# Substitutions in a minibinder directed at translation initiation factor IF-3

The target was translation initiation factor IF-3 from the Parcubacteria group.

Target sequence: MTKNINTSKNLRINRAIKSDPIFLIDQLNQIHKSLALSEAQQMAIAAGLDLVEVNPTSQPPVCKILDYGQYLYSINRQQQTARQKSKKVELKNIRLTFKIGKGDILTRQKQATKFIERGDIVRVELFLRGREKEHGDLAKKIVEDFVATMPIAVKIDQPTLRKGPTISTQFSKK

Starting binder sequence: SDAKVDALERQIREAPLTIFQRKMLLDMLKAVRQSPGAQEEGRKFLMGILPGQMDEYAREQAANQ

Predicted structure:
Amino acid sequence: MTKNINTSKNLRINRAIKSDPIFLIDQLNQIHKSLALSEAQQMAIAAGLDLVEVNPTSQPPVCKILDYGQYLYSINRQQQTARQKSKKVELKNIRLTFKIGKGDILTRQKQATKFIERGDIVRVELFLRGREKEHGDLAKKIVEDFVATMPIAVKIDQPTLRKGPTISTQFSKK
Amino acid sequence: SDAKVDALERQIREAPLTIFQRKMLLDMLKAVRQSPGAQEEGRKFLMGILPGQMDEYAREQAANQ
């Protein structure tokens, strides 16, 4: 249960509002910076809408003329969309070669670190060429050492494995 | 002016706020942009309440941790 959902509490509406005067945003999005409560209530009734105390803690409190049910619905939709966006994870490929040098390893590890820190999954691939295909165990060690010497802690999502000429692993933020 | 309102929008979008608080403040800012006779006063009002909203957010985070 998230704090944001639990703090979306019951707002005071219509006759439950006790504050006077109020800061009003009317149904046409016009501001009335210090309006008598009774006048705001009459405006909401005349518009066939609700008067909602959207911010009770300010001085004066902020009220808005709107359809309360639609307002709550729109907040719930925004919360659901934000949760979906925060779960968007991308897969980023980083390629190694059998003869990769130490400097290139460090450069690619820095790149992988950037991806991991922003929540992405990293796949490291080593493609074997010609006679290199005979040294799959060494290639597997190159890939495993790449992950093991990463400058940040990571979680292995797919263990190192060979598929044809390619040796790969997947890892993400721990 | 428009530049001051744009700066306030950035502050609201970047501030530590709940989704509810942010929507409410951005809705108020929209009304400020659409109220040319009261834009400066509306902006100053929003500037005045933003710190209190961040304080309320911080208290809620602490209470749930």

All structures and binding effects described here were computed rather than measured, and they may be mistaken.

## 1. Met24Ile

Incorporating Met24Ile was predicted to leave affinity about the same. In the binder's second helix, Met24 had rested against target Val54 and Asn55. Isoleucine kept Val54 but exchanged Asn55 for target Tyr71, while a backbone hydrogen bond between binder Gln34 and target Gln30 disappeared. Either hydrophobic side chain appeared adequate in this setting, and the starting sequence remained the working design.

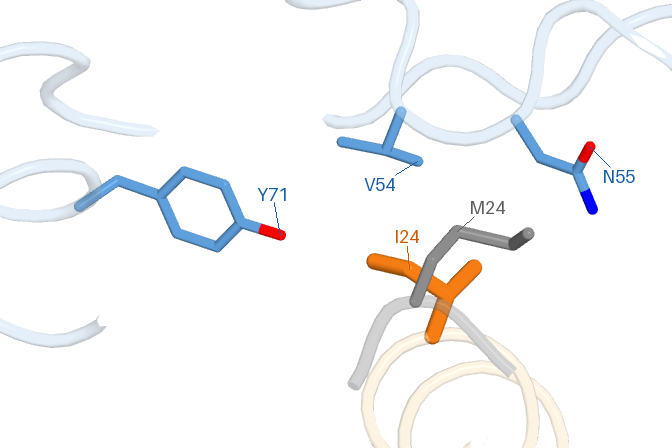
Met24Ile beside target Val54, Asn55 and Tyr71, with the old side chain in gray, the new one in orange and target residues in blue. Throughout, dashed lines are the polar contacts of just the one model drawn; the discussion ignores those that don't recur across predictions.

## 2. Phe20His + Ala31Val + Glu41Asp

As a result of Phe20His + Ala31Val + Glu41Asp, predicted affinity decreased. In the binder's second helix, Phe20 had lain against target Leu11, Tyr71 and Ile75, and Ala31 against target Ile25 and Ile31. Glu41, in the third helix, had formed a salt bridge with target Lys33. The variant could not be placed reliably on the target. Added polarity at position 20, extra bulk at 31 or a shorter reach at 41 could each have contributed, and none was retained.

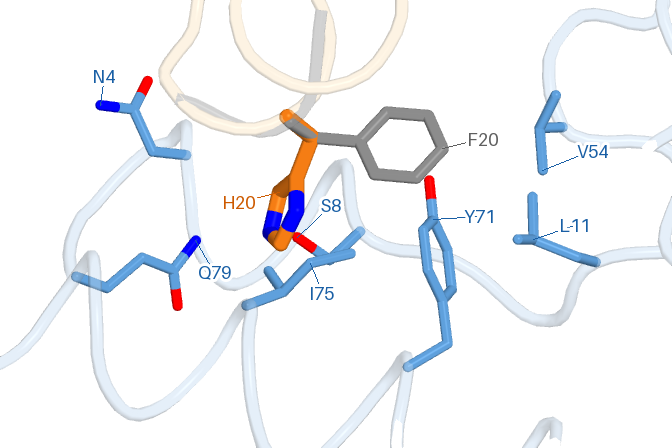
Phe20His, overlaid on the earlier design's pose, with target residues including Leu11, Tyr71 and Ile75.

## 3. Lys30Ala

For Lys30Ala, the predicted verdict on binding was neutral. Lys30, in the binder's second helix, only grazed target Asn29, as did the alanine. Its length and charge evidently contributed little, and the working design was unchanged.

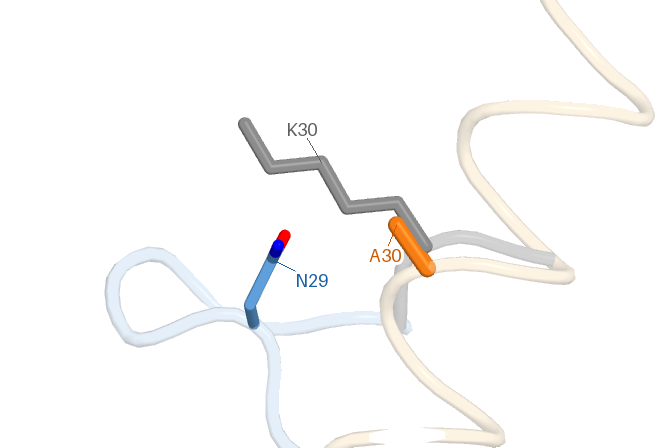
Lys30Ala beside target Asn29.

## 4. Ala62Asp

Binding under Ala62Asp was predicted to be preserved. Neither residue made lasting contact with the target from this site near the end of the binder's third helix, which probably explains why a new charge was tolerated. The substitution was not adopted.

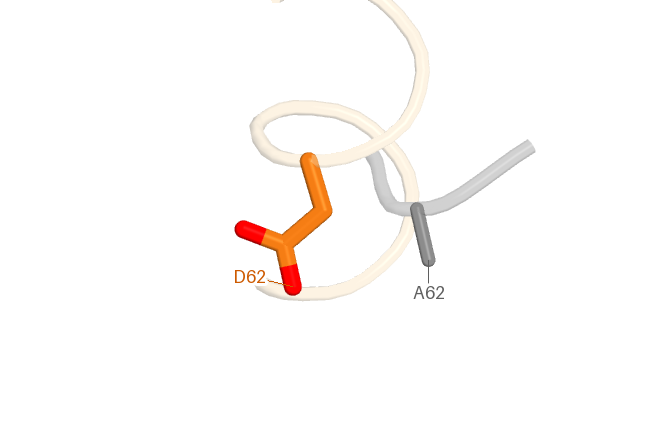
Ala62Asp, with no target residue near enough to be drawn.

## 5. Phe20Ser + Ala31Val + Gln61Lys

The Phe20Ser + Ala31Val + Gln61Lys variant showed diminished predicted binding and was discarded. Its position on the target was uncertain. Serine would offer little to the hydrophobic patch that binder Phe20 had covered, and valine might crowd target Ile25 and Ile31, whereas binder Gln61 had had no regular partner to lose. Like variant 2, this one altered positions 20 and 31 together, so their effects could not be separated.

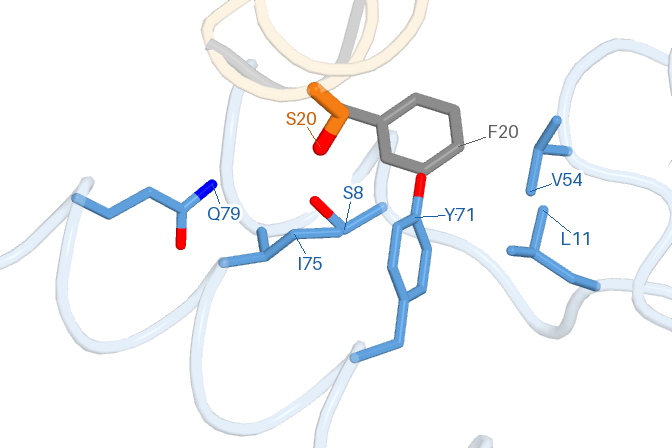
Phe20Ser, overlaid on the earlier design's pose, with target residues including Leu11, Tyr71 and Ile75.

## 6. Ala31Gly

Incorporating Ala31Gly reduced the computed affinity, and no dependable binding arrangement emerged. Glycine removed the methyl group that had met target Ile25 and Ile31, and it also tends to destabilize helices. Either effect could account for the loss. The working design kept Ala31.

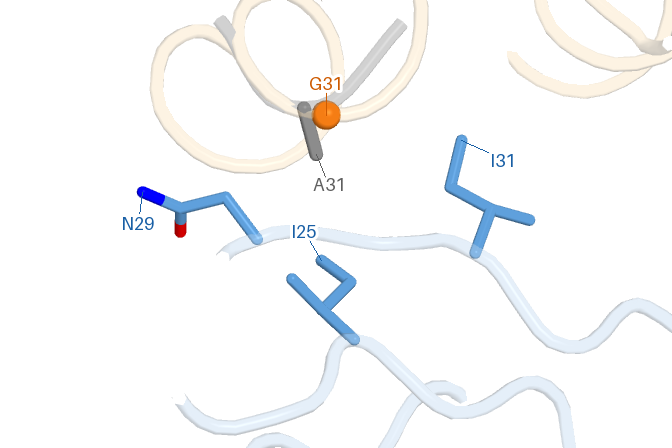
Ala31Gly beside target Ile25, Asn29 and Ile31.

## 7. Gln53Thr

With Gln53Thr, predicted affinity held roughly steady. Gln53, in the binder's third helix, had hydrogen-bonded to target Thr57, whereas the shorter threonine found no consistent partner. That bond to a target loop seemed dispensable, perhaps because water could replace it. The substitution was not carried forward.

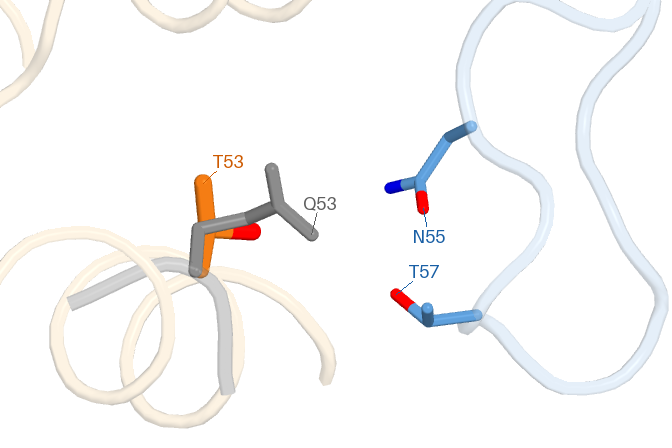
Gln53Thr near target Asn55 and Thr57.

## 8. Ala38Ile

The computed verdict on Ala38Ile was favorable for binding. From the loop between the binder's second and third helices, alanine had made no sustained contact, but isoleucine reached Ile31 and Lys33 on a target strand. The added nonpolar contact presumably outweighed the loss of the backbone hydrogen bond between binder Gln34 and target Gln30. This variant became the working design.

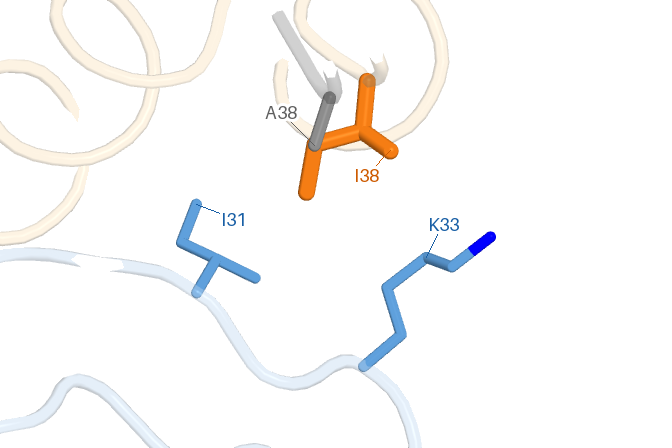
Ala38Ile beside target Ile31 and Lys33.

## 9. Phe20Met

Binding under Phe20Met was predicted to improve. In the working design, binder Phe20 had touched target Ser8, Leu11, Tyr71 and Ile75, of which methionine kept only Leu11 and Ile75. The contacts therefore did not explain the gain, although a flexible hydrophobic chain may have fitted more comfortably than a rigid ring. Met20 was carried forward.

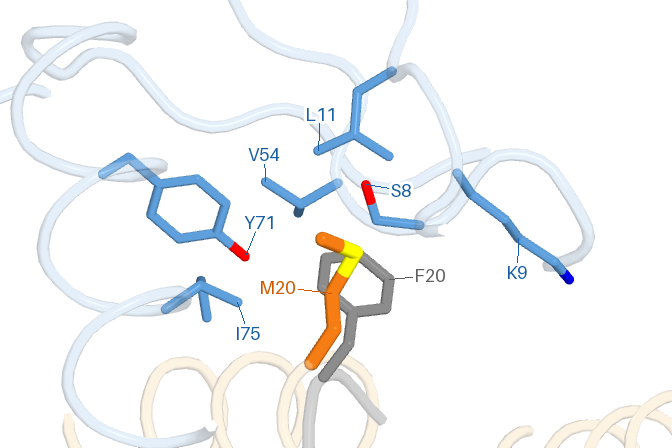
Phe20Met among target residues including Ser8, Leu11, Tyr71 and Ile75.

## 10. Gln34Val + Gly42Asp + Gly52Glu

The Gln34Val + Gly42Asp + Gly52Glu variant showed enhanced predicted binding and became the working design. At the end of the binder's second helix, Val34 replaced a hydrogen bond to target Asn29 with nonpolar contact. In the third helix, where neither glycine had engaged the target, Asp42 settled against target Phe23, Ile31 and Lys33, while Glu52 remained without a partner.

Contacts also changed elsewhere. Binder Met24 gained a backbone hydrogen bond with target Tyr71, binder Ser35 gained a hydrogen bond to the backbone of target Asn29, and binder Met28 reached target Val54. Meanwhile, binder Met24, Met28 and Ala31 lost contact with target Asn55, Ile25 and Ile31, respectively. This comparison alone could not apportion the benefit among the substitutions.

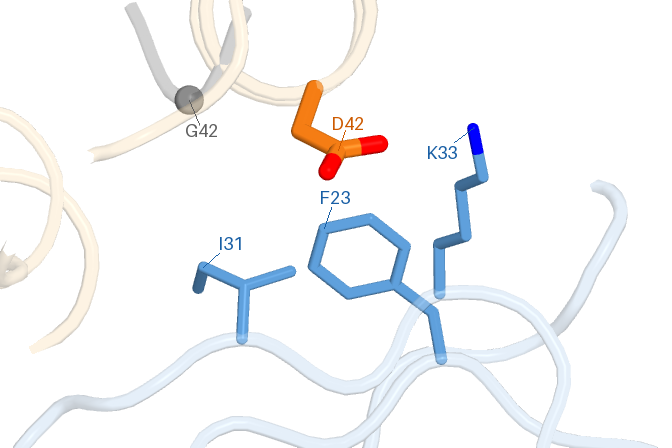
Gly42Asp beside target Phe23, Ile31 and Lys33, with the old binder overlaid on the new pose.

## 11. Ser35Asn + Ile38Lys + Phe45Val

Incorporating Ser35Asn + Ile38Lys + Phe45Val was predicted to reduce affinity sharply, and the variant was rejected. No trustworthy model of the complex was obtained. In the binder's loop, Ser35 had bonded to the backbone of target Asn29 and Ile38 had covered target Ile31. Phe45, in the third helix, had spanned target Phe23, Gln59, Pro60 and Val62. Any of these interactions might have suffered, and Lys38 could also have been repelled by target Lys33.

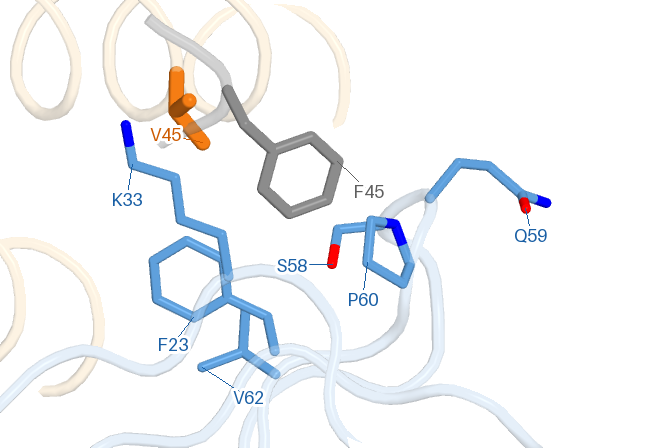
Phe45Val with target residues including Phe23, Gln59, Pro60 and Val62.

## 12. Phe45Val

As a result of Phe45Val alone, predicted affinity fell steeply. Valine still touched target Phe23 but no longer reached Gln59, Pro60 or Val62. Hydrophobicity was apparently insufficient without the breadth of the aromatic ring. This substitution could by itself have accounted for much of the loss in variant 11, and Phe45 was kept.

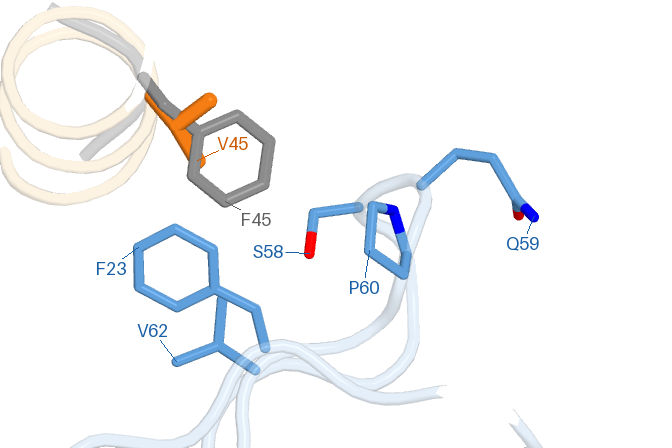
Phe45Val alone, with target Phe23, Ser58, Gln59, Pro60 and Val62.

## 13. Asp42Gly

For the reversion Asp42Gly, the predicted verdict on binding was strongly unfavorable. Glycine gave up the contacts with target Phe23, Ile31 and Lys33, the binder shifted, and the changes seen around binder Met24, Met28, Ala31 and Ser35 in variant 10 were reversed.

Because Val34 and Glu52 were still present, the comparison isolated the importance of Asp42, which stayed in the working design. It probably helped to set the binder's position on the target. Its negative charge may also have suited target Lys33, although the model showed close contact without a salt bridge.

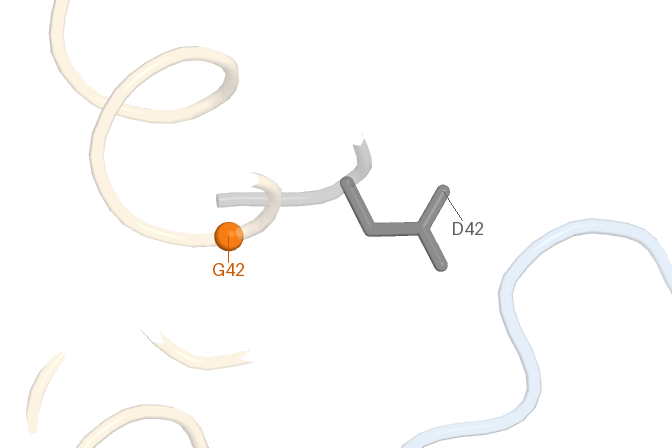
Asp42Gly, with the old binder overlaid on the new pose and no target residue near enough to be drawn.

## 14. Pro36Arg + Asp42Glu + Leu46Ile

Binding under Pro36Arg + Asp42Glu + Leu46Ile was predicted to be severely impaired, and the binder's placement was unresolved. Pro36, in the binder's loop, had formed a backbone hydrogen bond with target Gln30, while Asp42 and Leu46 had both touched target Phe23. Removing proline may have loosened the loop, and the longer glutamate or differently branched isoleucine may have fitted poorly. The cause remained open, and all were discarded.

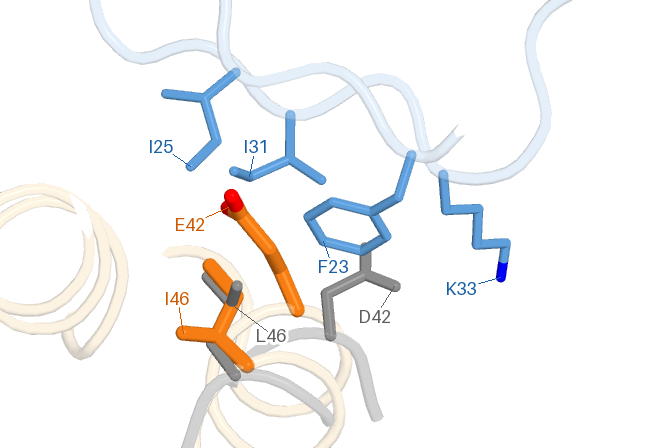
Asp42Glu + Leu46Ile, overlaid on the earlier design's pose, with target Phe23, Ile25, Ile31 and Lys33.

## 15. Ser35Tyr

The Ser35Tyr variant showed essentially preserved predicted binding. Tyrosine lost serine's hydrogen bond to the backbone of target Asn29 and instead lay along target Asn29, Gln30 and Ile31. Binder Asp27 also gained a hydrogen bond to target Tyr71, and binder Met28 regained target Ile25. These gains seemed only to offset the loss, so the working design retained Ser35.

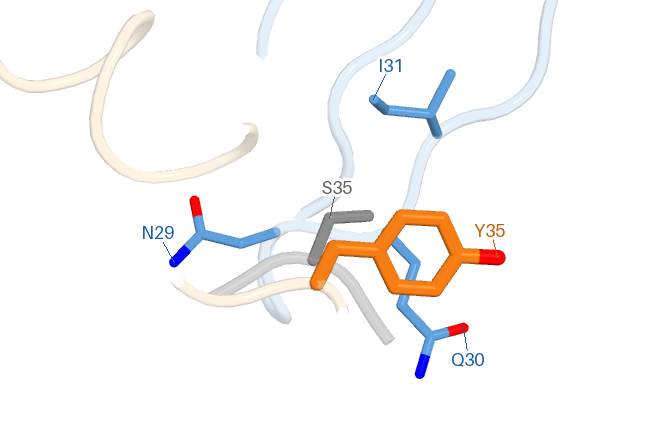
Ser35Tyr beside target Asn29, Gln30 and Ile31.

## 16. Ile19Val + Met24Phe + Asp42Val

Incorporating Ile19Val + Met24Phe + Asp42Val greatly reduced the computed affinity and yielded no credible arrangement on the target. Binder Ile19 had contacted Ile75, Gln78 and Gln79 on a target helix, which valine might reach less well. Phenylalanine may have been too bulky for the site of binder Met24 by target Val54 and Tyr71. Replacing Asp42 was also a plausible cause, given variant 13, but no single substitution could be blamed. The working design stood.

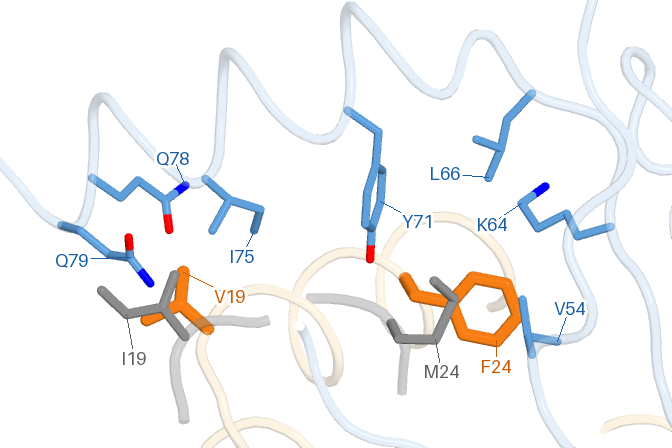
Ile19Val + Met24Phe, overlaid on the earlier design's pose, with target residues including Val54, Tyr71, Ile75, Gln78 and Gln79.

## 17. Met24Ile

As a result of Met24Ile in the current working design, predicted affinity increased, and the substitution was adopted. Methionine had contacted target Val54 and Tyr71, with a backbone hydrogen bond to the latter, whereas isoleucine rested against target Leu11. Binder Met20 gained contact with target Leu72, and binder Asp27 formed a hydrogen bond to target Tyr71. The same substitution had been neutral in variant 1, so its value evidently depended on intervening changes, possibly the neighboring Met20 or the seating associated with Asp42.

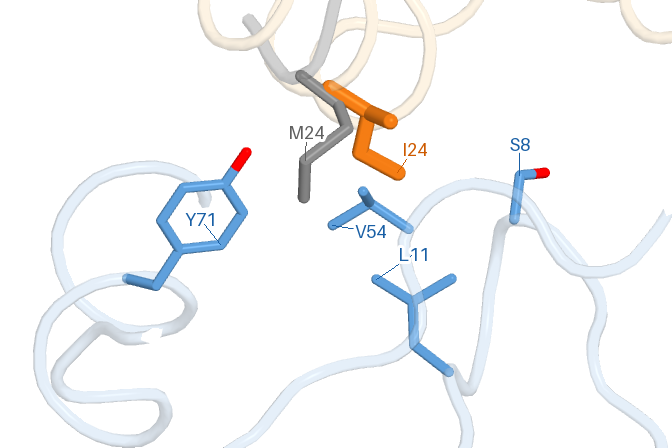
Met24Ile with target Ser8, Leu11, Val54 and Tyr71.

## The final design and the preferences of the target

Variant 17 was the best design overall. It carried Phe20Met + Met24Ile + Gln34Val + Ala38Ile + Gly42Asp + Gly52Glu, its interface was modelled with confidence, and it was predicted to bind far better than the starting design.

Final binder sequence: SDAKVDALERQIREAPLTIMQRKILLDMLKAVRVSPGIQEEDRKFLMGILPEQMDEYAREQAANQ

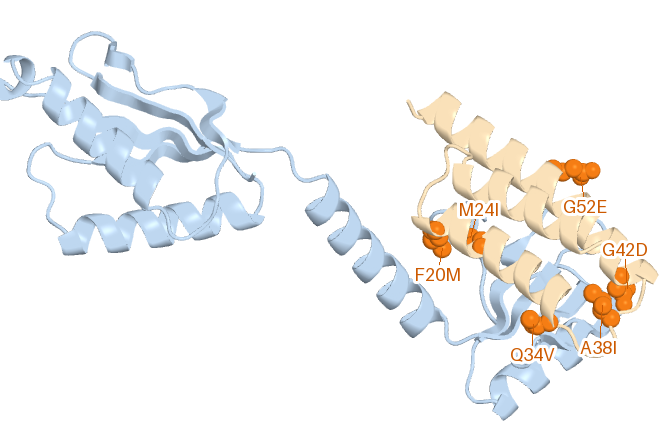
The whole final complex, with the target in pale blue, the binder in pale orange and side chains that differ from the start as orange spheres.

The predictions favored hydrophobic side chains along the binder's second helix. Methionine was preferred to phenylalanine at position 20, where it finally lay among target Ser8, Lys9, Leu11, Tyr68, Leu72 and Ile75. Isoleucine at 24 suited target Leu11 once the other substitutions were in place, and alanine at 31, against target Ile25, was preferred to glycine.

On the target's strands, the predictions favored isoleucine at binder position 38 to cover target Ile31, aspartate at 42 against target Phe23, Ile31 and Lys33, and a broad aromatic ring at 45 to extend from target Phe23 to Pro60 and Val62. Binder positions 30, 35, 53 and 62 each tolerated a different side chain, while the separate contributions of Val34 and Glu52 remained unknown.

The clearest substitutions to avoid, according to the predictions, were glycine at 42 and valine at 45, followed by glycine at 31. Polar residues at 20, valine at 31, lysine at 38 and glutamate or valine at 42 were also suspect, although they were examined only alongside other changes.